# Mutating a minibinder against an Acinetobacter glycosyltransferase

The target was a glycosyltransferase family 25 protein from Acinetobacter bereziniae, possibly a single domain of it.

Target sequence: MNFVISLASAKERRLHIVNEFQAQNIEFIFFDAIQPEQISSMEEKYGISLINSGLTAGEKACFFSHVEIWNIAVSKEMKYIAIFEDDVFFS

Starting minibinder, 89 residues: DPDRRPLQVWVLDDDGRLVEVRATAPFPDGLSVVTASADLEENFSSARRPRLDGYLDRLRAAGAEILAVFASGRRAFVAVLSDEPLVLR

The site had two parts. Binder strand 3 paired with the target's K79–E85 segment through backbone hydrogen bonds from S32, V34 and A36. Alongside it, side chains from binder strands 1, 4 and 5 covered a helical face bearing target E59, C62, F63, H66 and W70, while binder loops reached target I48, L50 and V74.

All structures and binding outcomes here were computed, and none was measured. Each design was built on the baseline, meaning the best sequence up to that point, and compared with it.

## Design 1: S37H/F70Y

S37H/F70Y ranked far lower than the starting sequence, which remained the baseline. Binder F70 had rested against target C62, F63, H66 and W70, and loop residue S37 had hydrogen-bonded to target E85. The variant had no reliable pose. An added hydroxyl may fit poorly at the enclosed position 70, but either mutation could have been responsible.

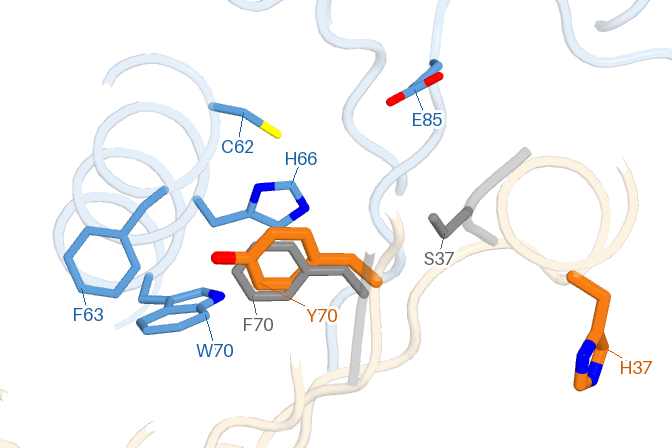
F70Y and S37H near target C62, F63, H66, W70 and E85, with old side chains gray, new ones orange and target residues blue. Throughout, dashed lines are the polar contacts of just the one model drawn; some don't hold up in repeat predictions, and the text doesn't count them.

## Design 2: A25L

A25L was predicted to be neutral and was not kept. The binder's loop alanine had made no consistent target contact, whereas leucine reached target Y46. Binder V33 meanwhile lost its packing on target I83, which may have offset the gain.

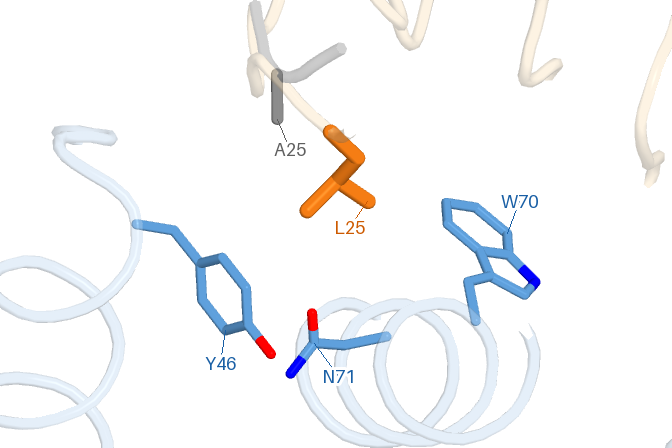
A25L with target Y46, W70 and N71, the old binder superimposed on the new pose.

## Design 3: V21I/L67E/R75Y

Predicted affinity decreased with V21I/L67E/R75Y, and the baseline stood. On binder strand 5, tyrosine still touched target E59 but gave up arginine's salt bridge to it, along with the L55 contact and a hydrogen bond to the G54 backbone. Binder I21 met target L50 as valine had, and E67 lost leucine's faint contact with W70. The missing charge pair was a plausible cause, though it was not isolated.

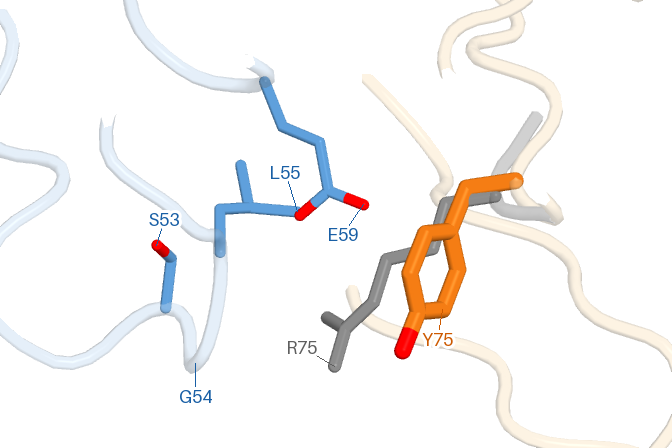
R75Y beside target S53, G54, L55 and E59.

## Design 4: F27G

F27G came out ahead in the prediction and became the baseline. The loop phenylalanine had lain on target W70 and V74, and glycine made no lasting contact. Nearby, however, binder T24 and A25 formed backbone hydrogen bonds with target G47 and Y46, and A25 packed on Y46. A more flexible loop probably settled better against this edge, outweighing the lost ring and the lapsed contacts of binder P28 and A68.

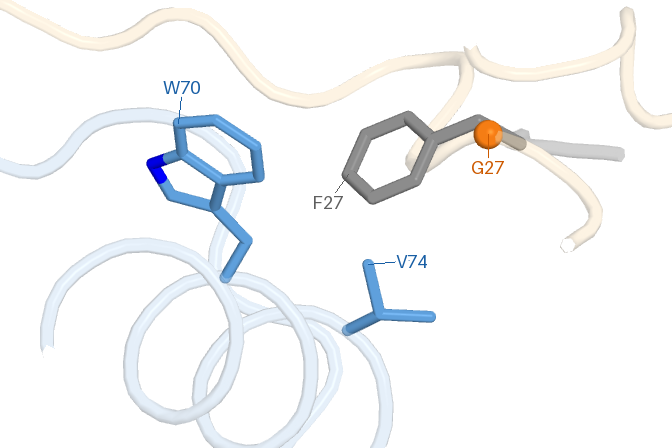
F27G near target W70 and V74.

## Design 5: G30D/S32P/Y55L

G30D/S32P/Y55L was predicted to be strongly deleterious and was dropped. No dependable pose emerged. Binder S32 had made backbone hydrogen bonds with target K79 and I81, and proline, lacking an amide hydrogen, could have broken that pairing. Loop residue G30 had only grazed target K79, and Y55 in binder helix 2 had no steady target contact, but effects of these two on the fold could not be excluded.

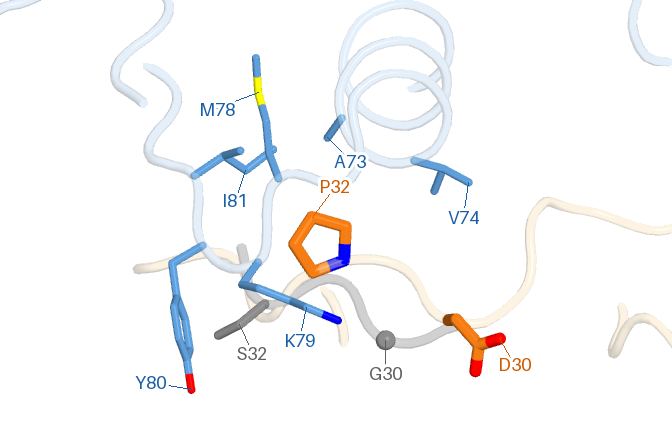
S32P and G30D with target A73, V74, M78, K79, Y80 and I81.

## Design 6: A23V/A76V

Predicted affinity increased with A23V/A76V, and both mutations were carried forward. Binder loop residue 23 stayed on target I48, now offering more hydrophobic surface, while position 76 on strand 5 had no steady target contact in either form. Further along, binder A36 and A38 gained backbone hydrogen bonds to target E85 and D87, although A25 lost its bond to Y46 and V33 and V34 shed some packing. The benefit could not be assigned to either valine alone.

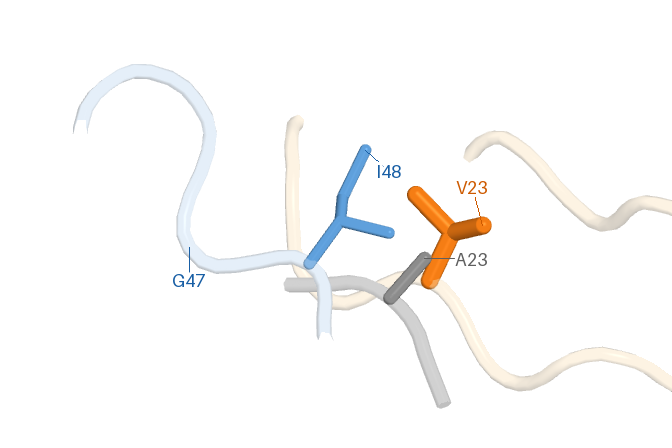
A23V beside target G47 and I48.

## Design 7: R22D/A25L/S32D

R22D/A25L/S32D ranked higher and became the new baseline. Where binder A25 had only brushed target Y46, leucine packed against Y46, I48 and V67. D32 preserved serine's backbone pairing and Y80 contact, and D22 lightly touched target S49. Hydrogen bonds from binder T24 and R75 to the target backbone were lost. Filling the hydrophobic patch was an attractive explanation, but A25L alone had been neutral in design 2, so the altered loop or the aspartates probably mattered too.

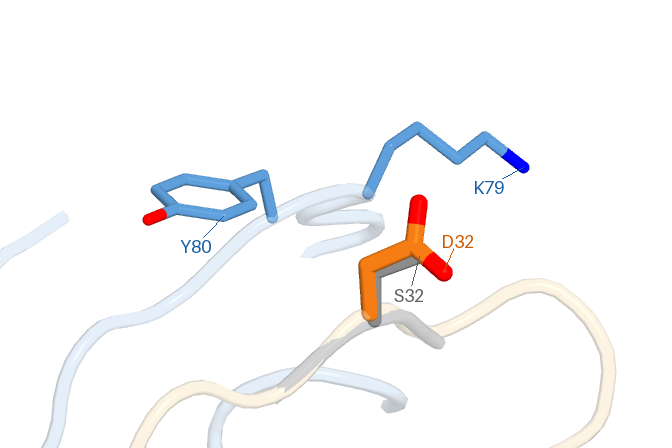
S32D next to target K79 and Y80.

## Design 8: L7I/L25M

L7I/L25M came out behind in the prediction and was set aside. On binder strand 1, I7 contacted target W70 just as leucine had. M25 retained target Y46 and V67 but lost I48, suggesting that branched leucine filled this patch better, though I7 may have contributed. Binder R75 regained its hydrogen bond to target G54, evidently without compensating.

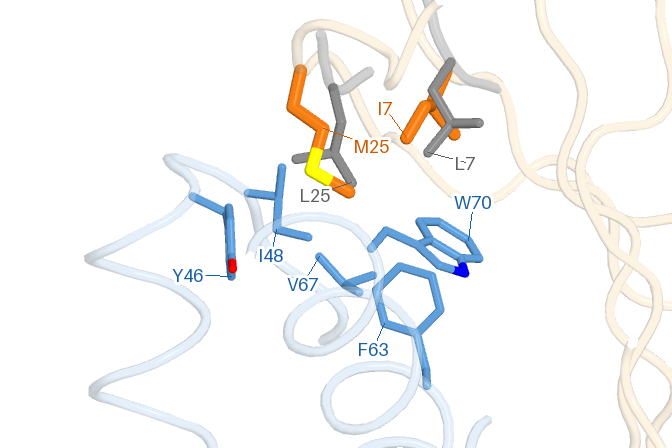
L25M and L7I with target Y46, I48, F63, V67 and W70.

## Design 9: S72L

With S72L, predicted affinity decreased, leaving the baseline unchanged. Serine on binder strand 4 had sat against target E59 and C62, and leucine added G58. However, binder R75 came off target L55, and F77 came off F63. The bulkier side chain may have propped the sheet away from the helix.

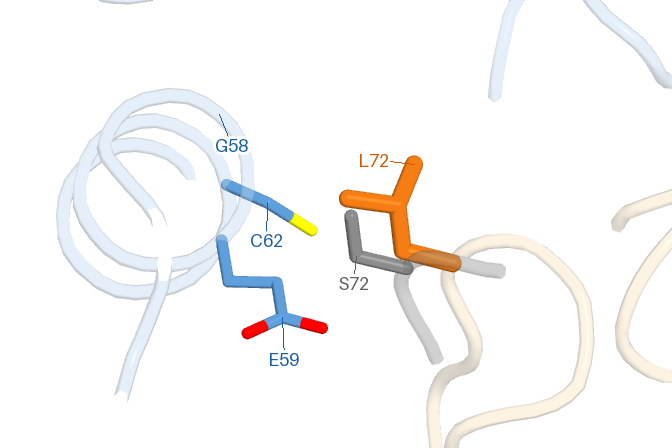
S72L against target G58, E59 and C62.

## Design 10: F70K

F70K ranked far lower and was discarded. Phenylalanine's contacts with target C62, F63, H66 and W70 gave way to an unreliable pose. Lysine would put a flexible, charged chain into a largely aromatic pocket, probably losing the ring's fit while paying to bury a charge.

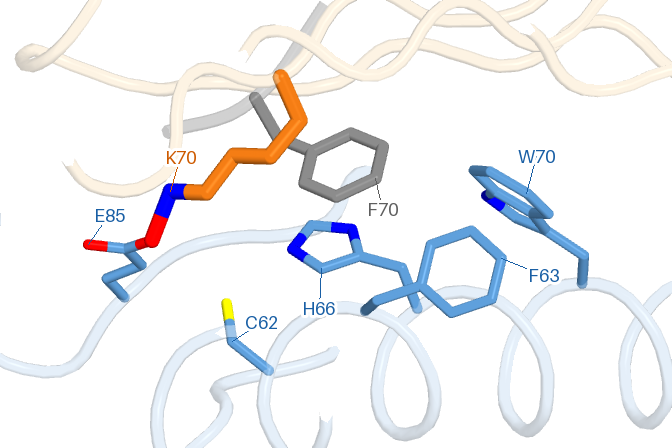
F70K among target C62, F63, H66, W70 and E85.

## Design 11: V23L/L31P/T35D

For V23L/L31P/T35D, predicted affinity fell sharply, and none of the mutations was kept. Binder L31 had contacted target W70, A73, K79 and I81 just ahead of the paired strand, V23 had touched I48, and T35 had skimmed H66 and I83. The variant could not be placed with confidence. Proline may have distorted the entry to the strand, or aspartate may have brought charge too near I83.

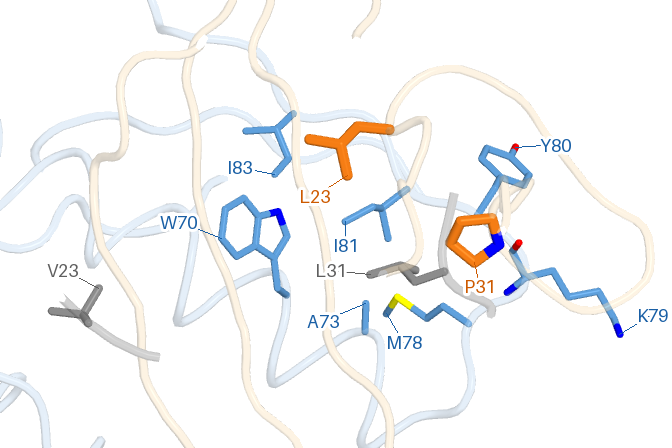
L31P and V23L with target W70, A73, M78, K79, Y80, I81 and I83.

## Design 12: L67R

L67R was predicted to be highly deleterious, so leucine stayed. In this baseline, L67 on binder strand 4 packed against target W70, whereas arginine found no stable contact. Binder L31 also shifted from W70 toward target M78 and Y80, and V33 picked up W70. The charged residue appeared to unsettle the hydrophobic cluster around the tryptophan.

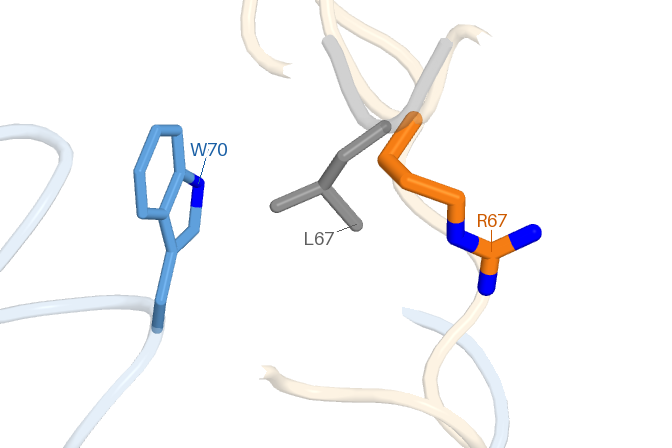
L67R beside target W70.

## Design 13: F70P/S72Y

F70P/S72Y came out far behind in the prediction and was not adopted. Binder P70 touched only target H66, giving up C62, F63 and W70. Y72 added target G58 to serine's contacts, as leucine had in design 9. An emptied pocket and crowding at position 72 could both have contributed.

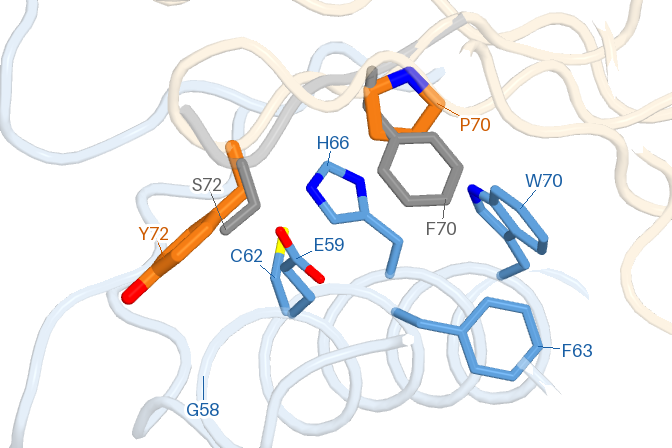
F70P and S72Y with target G58, E59, C62, F63, H66 and W70.

## Design 14: L67P/A79R

L67P/A79R ranked much lower, and the baseline held. Binder L67 and A79, on strands 4 and 5, had both packed on target W70, and the variant yielded no trustworthy pose. Proline could have disrupted the sheet, and arginine may not have fitted a space that suited alanine.

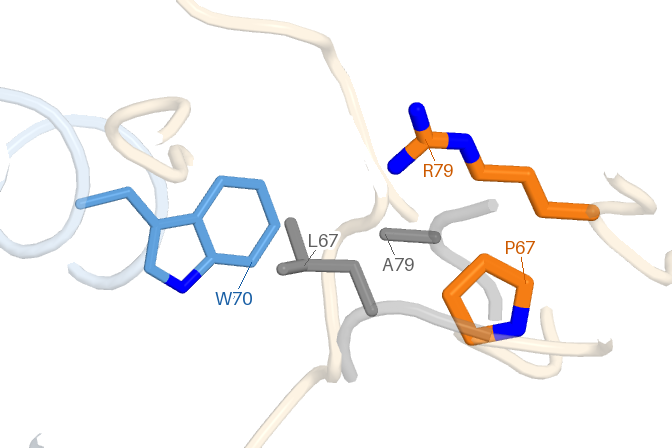
A79R and L67P near target W70, the variant superimposed on the earlier design's pose.

## Design 15: F70P

F70P alone caused a large decrease in predicted affinity and was rejected. Again, proline kept only target H66 from phenylalanine's contacts. New packing of binder V11 on target L55 and V34 on A82 did not make up the difference. Proline was therefore sufficient for a large drop without S72Y, probably by vacating the pocket and straining strand 4.

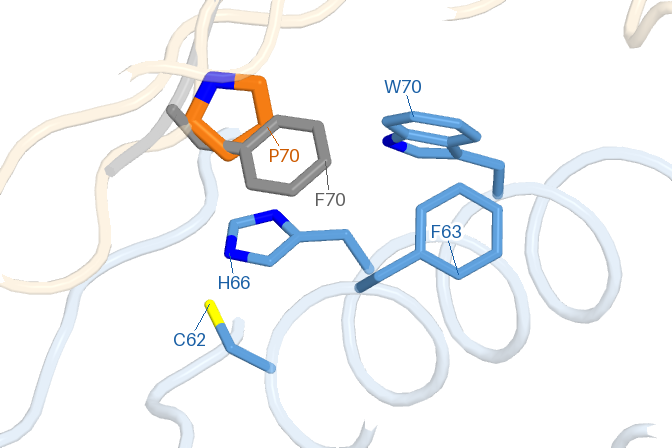
F70P with target C62, F63, H66 and W70.

## Design 16: F77L

F77L ranked far below the baseline and was not retained. Phenylalanine on binder strand 5 had spanned target L55, E59 and F63, and with leucine the pose became uncertain. Hydrophobicity alone seemed insufficient here, and the ring's size or flat shape probably mattered.

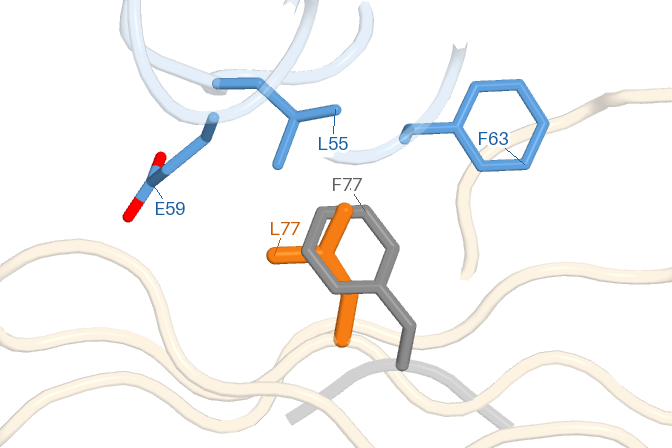
F77L near target L55, E59 and F63.

## Design 17: A36M/S37L/R75A

Predicted affinity dropped steeply with A36M/S37L/R75A, so the baseline was retained. Binder M36 kept target I83 and F84 but lost the backbone bond to E85. L37 lost serine's E85 contact, and A38 left D87. A75 still touched target E59 but lacked the salt bridge and L55 packing. Both ends of the interface seemed to loosen, and their effects could not be separated.

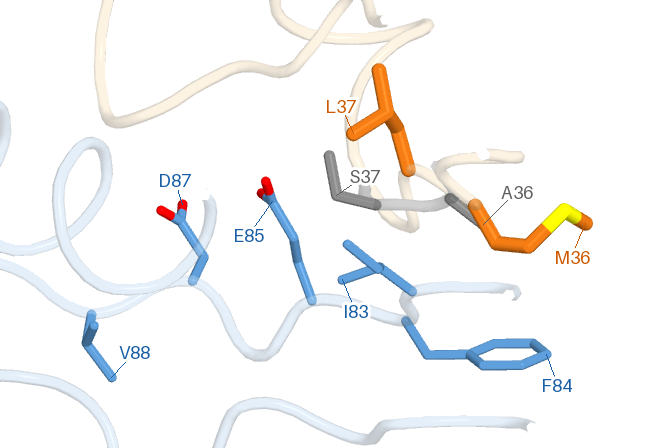
A36M and S37L along target I83, F84, E85, D87 and V88.

## The best design

Design 7 was the best overall and ranked far higher than the start, with a confidently predicted interface. It carried R22D/A23V/A25L/F27G/S32D/A76V.

Final sequence: DPDRRPLQVWVLDDDGRLVEVDVTLPGPDGLDVVTASADLEENFSSARRPRLDGYLDRLRAAGAEILAVFASGRRVFVAVLSDEPLVLR

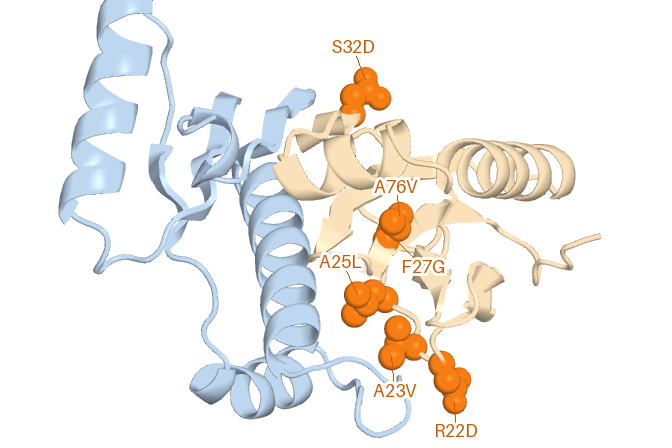
The final complex, with the target pale blue, the binder pale orange and side chains that differ from the start as orange spheres.

## What the target wants from a binder

The predictions favored hydrophobic cover over the target's helical face. Single mutations gave the clearest evidence: phenylalanine at binder 70 against target C62, F63, H66 and W70, phenylalanine at 77 against L55, E59 and F63, leucine at 67 on W70, and a small residue at 72. Binder L7, L31, A68 and A79 completed the cluster around W70.

They also favored intact backbone pairing from binder 32, 34 and 36 to the target's K79–E85 segment, with serine or aspartate accommodated at 32. In the preceding loop, the preferred combination was glycine at 27 with V23 and L25 on the target's Y46, I48 and V67 patch. Keeping binder S37 near target E85 and R75 paired with E59 looked prudent, although neither was changed alone.

The changes to avoid, by these predictions, were positive charge at 67 or 70, loss of either phenylalanine ring, bulk at 72, and proline in or just before the contacting strands. An added contact did not by itself raise a design's rank, particularly when neighboring contacts were lost.